Student: The target is a PH domain-containing protein from an uncultured Methanobacterium, possibly just one domain of it: MEKENLNKTDEIRKKEIANGIFRAYNVNNRLKNSTLTFQENSLLAVTDAHVLSKKREENNIPYSSIRSFKVHEQGLGKVVEIKTAAKNYKFHLFNTKAFVEFLNKKIK

The starting binder is this nanobody: EVQLVESGGGQVETGGSLRLSCQASGSISSIFFMAWFRQRPGKEREFVATILSFNGSTTYGSSVKGRFTISRDNAKSTVYLQMNSLKPEDTAVYYCYAWTEYRRSWGQGTQVTVSS

In silico complex, binder last:
Amino acid sequence: MEKENLNKTDEIRKKEIANGIFRAYNVNNRLKNSTLTFQENSLLAVTDAHVLSKKREENNIPYSSIRSFKVHEQGLGKVVEIKTAAKNYKFHLFNTKAFVEFLNKKIK
Amino acid sequence: EVQLVESGGGQVETGGSLRLSCQASGSISSIFFMAWFRQRPGKEREFVATILSFNGSTTYGSSVKGRFTISRDNAKSTVYLQMNSLKPEDTAVYYCYAWTEYRRSWGQGTQVTVSS
């Protein structure tokens, strides 16, 4: 009588969001997903390089480097665009409201 | 968690067509994208096509572009692979794939055999 799988995903999601951890799809990057972690001074993006590979890429996005961000509606979902001097990032997220709340607290 | 069930495989002559289906069930609202991969005899799995859940954008492997079309029916939670102009080198086990927030899910595969 154990129906634990449905509840485990919800518990993991709640715990991760409470700790500033978000799962995202890299818009414009085929077959790449990222784990986004709000750290003290930066947003760390750890990106899976390929669906069939265990290689990962890290991009450290200091909050001081972020010039602006905005949320775009695209089809049935939302995309957060983060603009820096060096690079523009686009992430599709399911928990966009919470993500933006964290980002606003860090960027001011 | 997402469960994927493929169907539509079989044997077909060179130049023929087949349509594969992949029905998704479970936590389907967390799917970032669905895709088709294939494993040809003696080779590693290789990318065939992908479709993004949120905007329907598609991408194809170079060996199938122009011949294969991925599509979806959201009402049926089903993704299709229309395969036209089939060649013997398209013979493979075709796998449906979904990448969710937390898991990568694979179907069990469906055999496609293209005879010369």

What is the site like?

Tutor: Numbering runs sequentially along each chain. The target offers strand residues such as R23, Y25, N33 and D48, a helix bearing R13, and loops including L31, V51 and F94. The binder meets them with all three CDRs and some framework. Every structure and outcome here is a computed prediction, untested by experiment.

Student: For tighter binding, is a variant with S to T at position 30 and N to R at position 55 worth synthesizing?

Tutor: No, it is predicted to bind far worse than the parent, our best design so far. The binder's S30 in CDR1 only grazes target R13 and F94, and its N55 in CDR2 grazes Q74. The variant has no reliable pose, and such light contacts don't explain why.

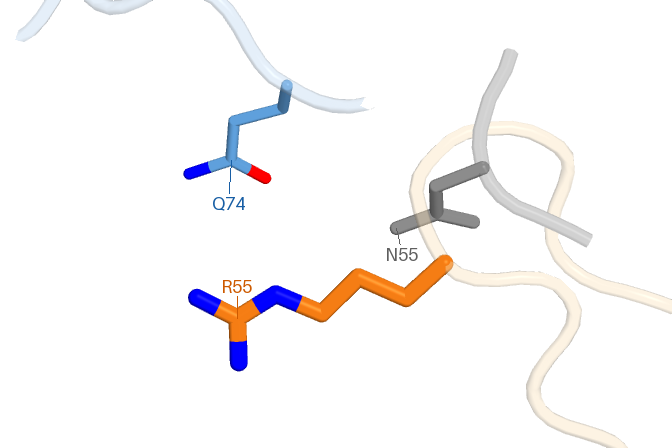
N to R at position 55 near target Q74, overlaid on the parent's pose, with the old side chain gray, the new orange and the target blue. In every panel, a dashed line is a polar contact in that particular model; the text goes by what most predictions agree on, which may be fewer bonds.

Student: How does R to A at position 104 alter recognition of the target?

Tutor: Predicted recognition worsens sharply. This CDR3 arginine forms a salt bridge with target D48 and a hydrogen bond to the V51 backbone. Alanine can do neither, which probably explains why no convincing pose emerges.

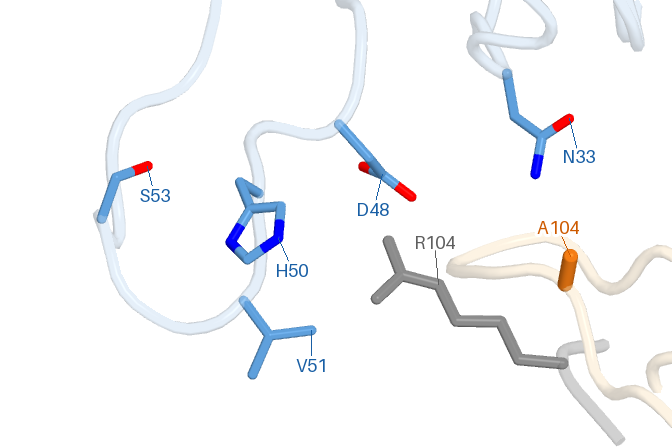
R to A at position 104, with target D48, V51 and S53.

Student: Tell me whether L to F at position 52 affects binding.

Tutor: It seems to: modelled binding weakens greatly. The binder's L52, in CDR2, rests against target Y25. Phenylalanine is also hydrophobic, but the pose becomes uncertain, so its rigid ring may not fit.

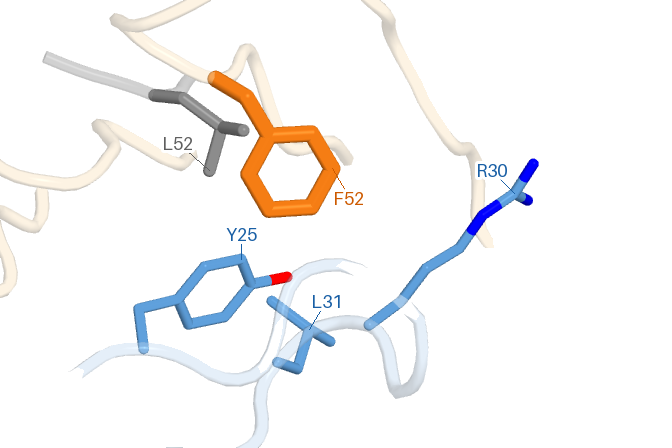
L to F at position 52, with target Y25, R30 and L31.

Student: Is the effect of L to I at position 52 on affinity positive, negative or null?

Tutor: Negative, in the prediction, and again without a dependable pose. Isoleucine matches leucine's size but branches nearer the backbone, so shape may matter against target Y25.

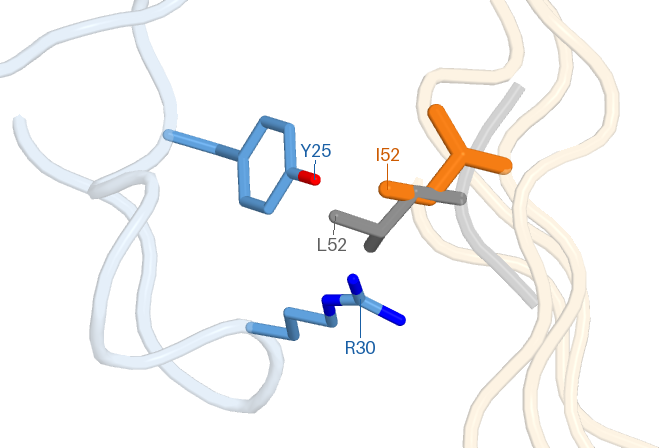
L to I at position 52, with target Y25 and R30.

Student: Would L to I at position 52 with F to W at position 54 be worth making?

Tutor: No, expected binding is far worse. In CDR2, F54 lies against target Q74, V79 and H92, and its backbone hydrogen-bonds to that of L76. The variant cannot be placed confidently. Tryptophan may add crowding, but the isoleucine is already harmful alone.

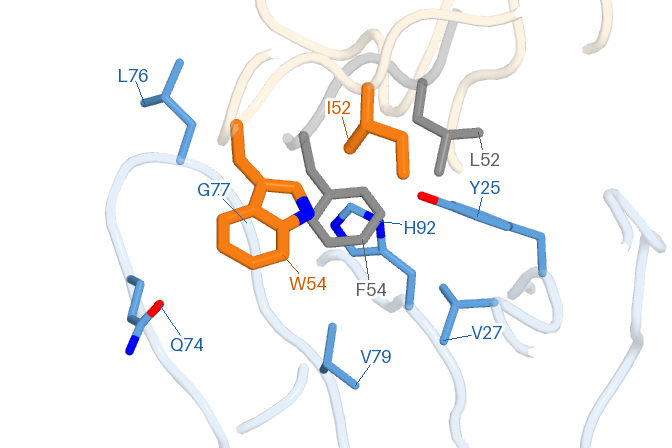
F to W at position 54 and L to I at position 52, with target Y25, Q74, V79 and H92.

Student: What does Y to F at position 97 do to recognition?

Tutor: Predicted recognition improves greatly, and this becomes the parent. Either ring at this CDR3 position touches target V51, and the binder's R104 gains a hydrogen bond to the S53 backbone. Dropping the hydroxyl plausibly spares a polar group an unfavorable spot beside valine.

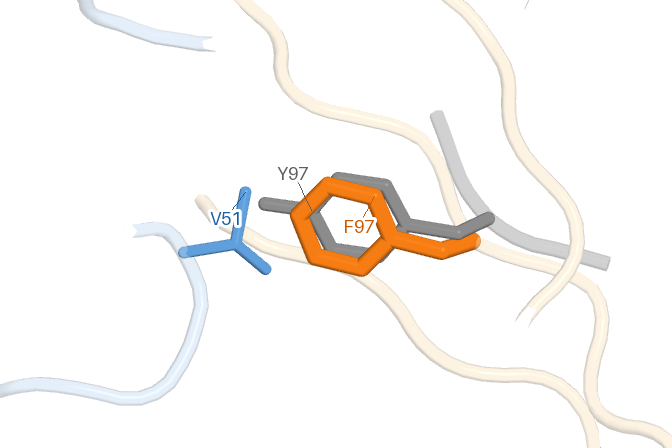
Y to F at position 97, with target V51.

Student: Do I to T at position 28 and W to R at position 99 together affect binding?

Tutor: They seem to: computed binding improves, and both are carried forward. Position 28, in CDR1, makes no lasting contact either way. In CDR3, W99 leans on target N33, D48 and V51, whereas arginine keeps N33 and forms a salt bridge with D48. The binder's Y102 also gains a hydrogen bond to E16. Charge pairing is an attractive explanation, but neither edit is tested alone.

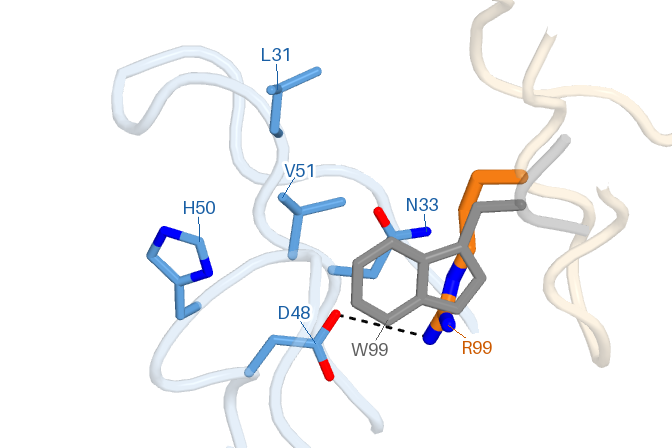
W to R at position 99, with target N33, D48 and V51.

Student: Is F to Y at position 54 positive, negative or null for affinity?

Tutor: About null, as predicted, so the parent stays. Both rings touch target Q74, G77, V79 and H92 and keep the backbone bond to L76. The hydroxyl apparently fits but adds no new partner, while the binder's N55 loses its hydrogen bond to Q74.

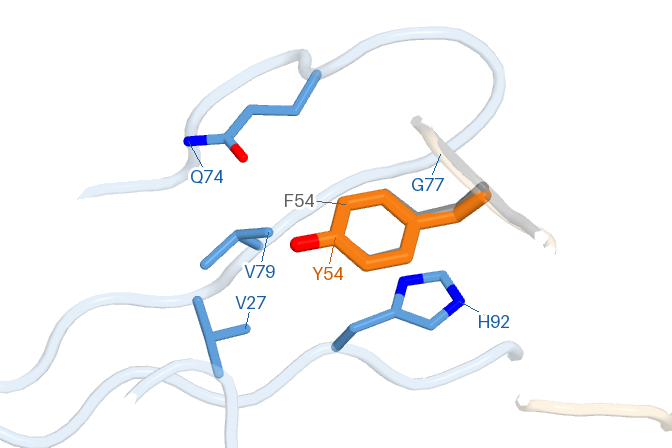
F to Y at position 54, with target Q74, G77, V79 and H92.

Student: Should I synthesize R to Y at position 99 with R to D at position 104?

Tutor: No, predicted binding is much worse. Both arginines give up their salt bridges to target D48, and the pose shifts. Y99 touches R23 and N33 and hydrogen-bonds to the A24 and S34 backbones, while D104 pairs with R23. The binder's F54 loses G77, V79 and its bond to L76. The new contacts apparently cannot compensate, though the blame can't be divided between the edits.

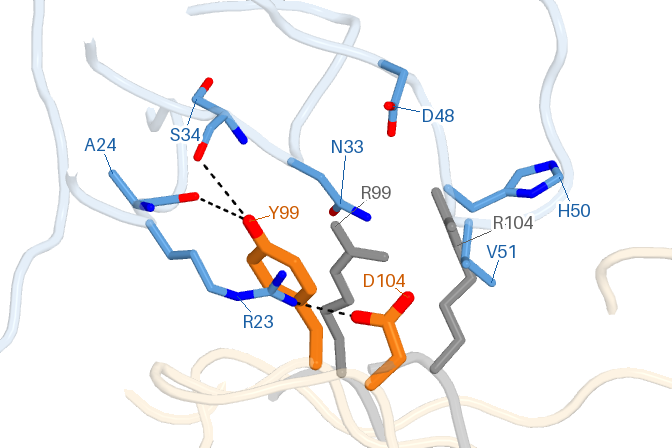
R to Y at position 99 and R to D at position 104, with target R23, N33 and D48.

Student: How does Y to H at position 102 change recognition?

Tutor: It worsens markedly in the model, leaving no trustworthy pose. This CDR3 tyrosine lies against target E16 and R23 and hydrogen-bonds to E16. The shorter histidine may be unable to reproduce that arrangement.

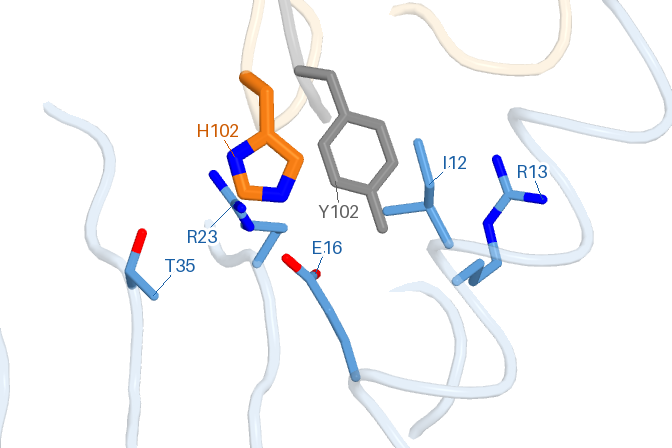
Y to H at position 102, overlaid on the parent's pose, with target E16 and R23.

Student: Tell me whether R to K at position 104 affects binding.

Tutor: It doesn't appear to: predicted binding is about the same, and arginine stays. Lysine keeps the hydrogen bond to the target's V51 backbone but loses the S53 bond and the D48 salt bridge. The binder's T50 picks up target R30. Perhaps a long, positive side chain reaching V51 suffices when the parent's R99 already pairs with D48.

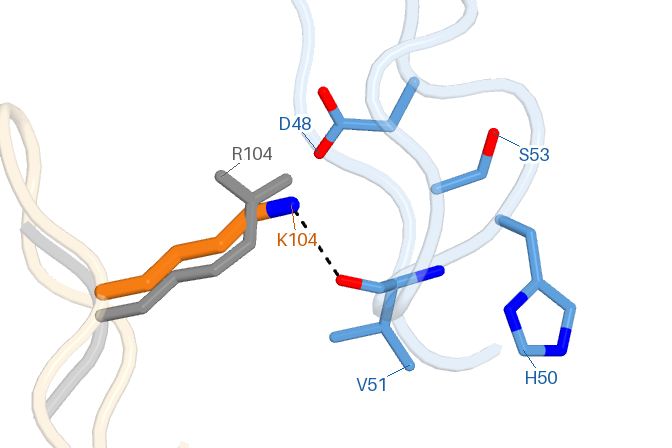
R to K at position 104, with target D48, V51 and S53.

Student: Which way do I to E at position 31 and R to K at position 99 move affinity?

Tutor: The predicted effect is strongly negative, with no settled pose. I31, in CDR1, only brushes target F94, while R99 touches N33 and pairs with D48. Glutamate may be unwelcome near that ring, or lysine may replace arginine poorly here; this variant cannot separate the two.

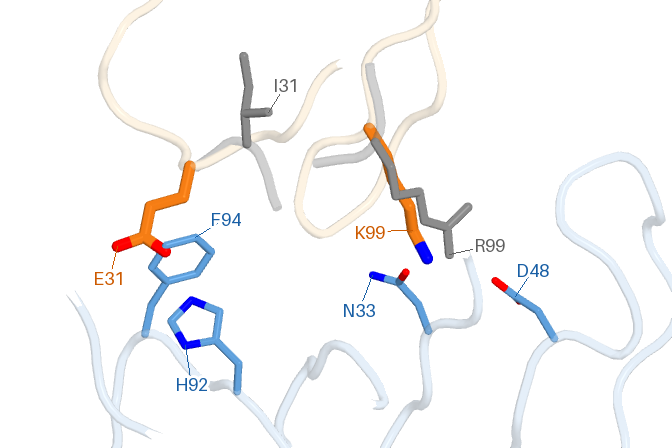
R to K at position 99 and I to E at position 31, overlaid on the parent's pose, with target N33, D48 and F94.

Student: Is T to S at position 50 with Y to L at position 102 worth making?

Tutor: No, it is expected to bind far worse, and its pose is unresolved. T50, in CDR2, touches target L31, and serine lacks its methyl group. Leucine cannot make the tyrosine's hydrogen bond to target E16. That fits the histidine result, although either edit could contribute.

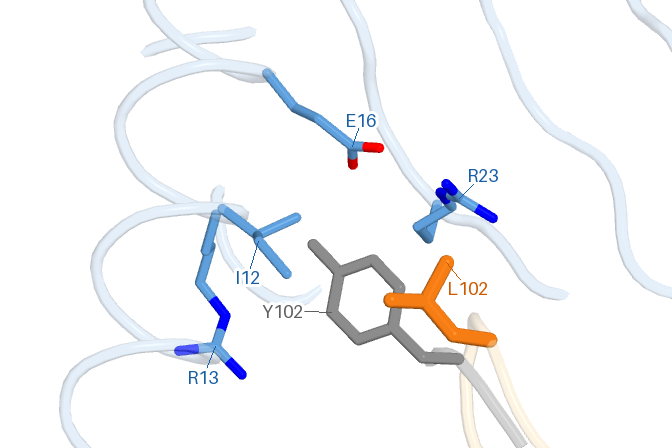
Y to L at position 102, overlaid on the parent's pose, with target E16 and R23.

Student: How does S to R at position 30 alter recognition?

Tutor: Predicted recognition improves, making this the parent. Serine scarcely reaches target F94, whereas arginine lies against F94 and R13 and hydrogen-bonds to N95. The binder's Y102 also gains contact with R13. The added contacts seem to outweigh having two positive charges close together.

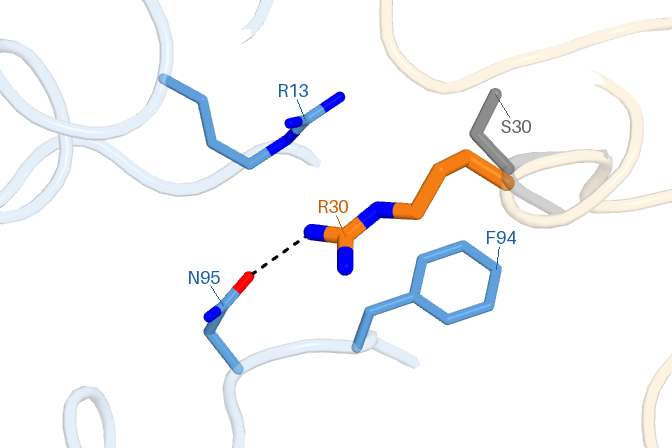
S to R at position 30, with target R13, F94 and N95.

Student: Does F to L at position 33 affect binding?

Tutor: It seems to: modelled binding weakens. This CDR1 phenylalanine spans target Y25, L31 and V51. Leucine keeps Y25 and L31 but loses V51, suggesting it is too small to cover the hydrophobic patch.

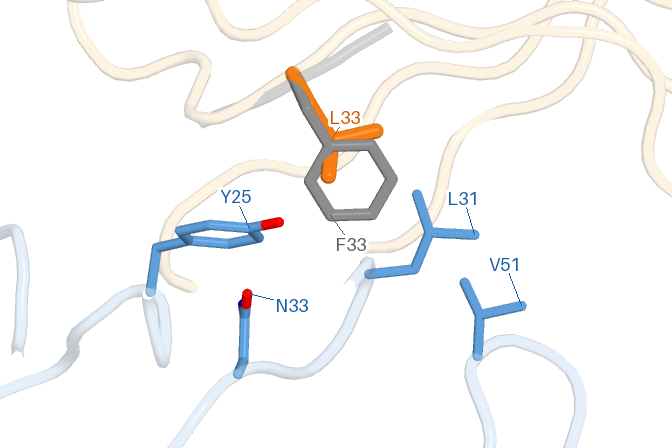
F to L at position 33, with target Y25, L31 and V51.

Student: Is the effect of E to Y at position 101 positive, negative or null?

Tutor: Strongly negative for predicted affinity, with no credible pose. This CDR3 glutamate forms a salt bridge with target R13 and touches R23 and F94. Tyrosine removes the charge and adds bulk, probably a poor trade between arginines.

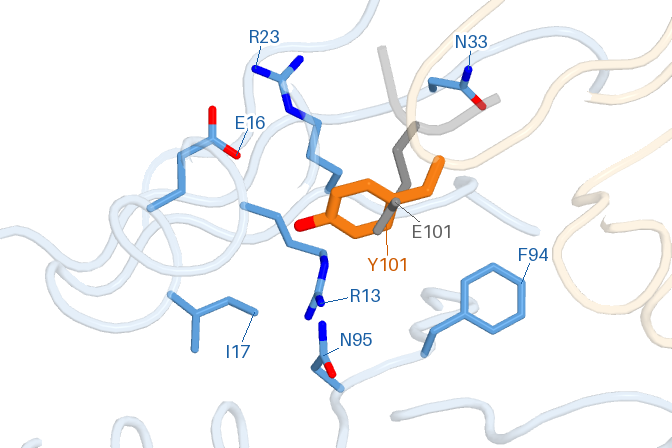
E to Y at position 101, with target R13, R23 and F94.

Student: Is L to M at position 52 worth synthesizing for tighter binding?

Tutor: Probably not; predicted binding looks unchanged, so leucine stays. Methionine keeps the contact with target Y25. Its flexible chain may adapt where phenylalanine and isoleucine, tried on an earlier parent, apparently cannot.

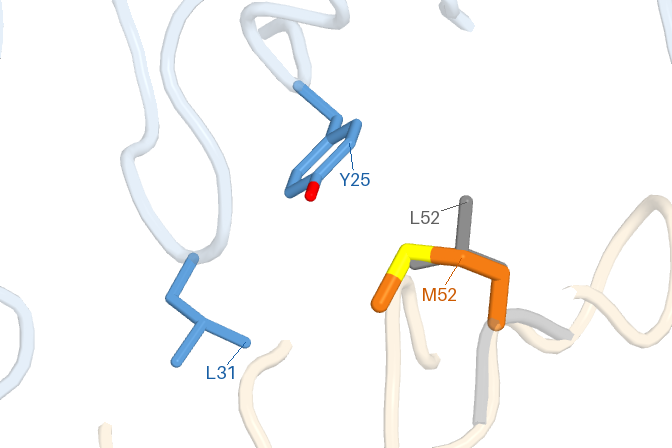
L to M at position 52, with target Y25 and L31.

Student: Which design is best overall?

Tutor: The one carrying I to T at position 28, S to R at position 30, Y to F at position 97 and W to R at position 99. It has a confidently modelled interface and is predicted to bind far better than the start: EVQLVESGGGQVETGGSLRLSCQASGSTSRIFFMAWFRQRPGKEREFVATILSFNGSTTYGSSVKGRFTISRDNAKSTVYLQMNSLKPEDTAVYYCFARTEYRRSWGQGTQVTVSS

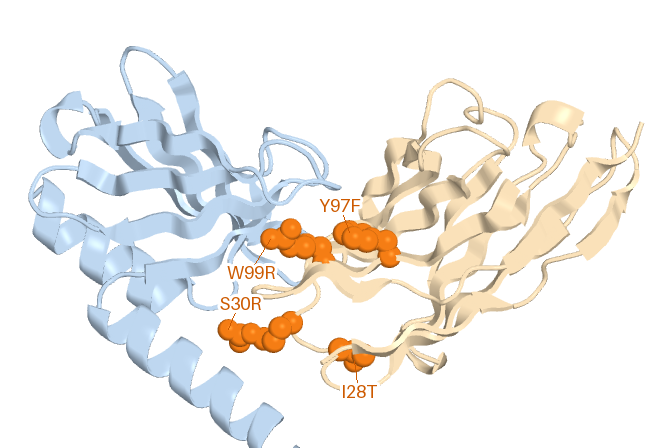
The final complex, with the target pale blue, the binder pale orange and the changed side chains as orange spheres.

Student: What does this target want from a binder?

Tutor: The predictions favor hydrophobic cover for target Y25, L31 and V51: phenylalanine at binder positions 33 and 97, and leucine or methionine at 52. Phenylalanine or tyrosine suits 54, against target V79 and H92. The binder's F32, F37, F47 and W106 also make contact but are never varied.

Around those, they favor matched polar side chains: arginine or lysine at 104 for the target's V51 backbone, glutamate at 101 for R13, tyrosine at 102 for E16, and arginine at 30 for F94 and N95. Arginine at 99 pairs with D48, though its benefit is never isolated.

They argue against phenylalanine or isoleucine at binder position 52, a smaller side chain at 33, a hydroxyl on the ring at 97, replacing the tyrosine at 102, and removing the charge at 101 or 104.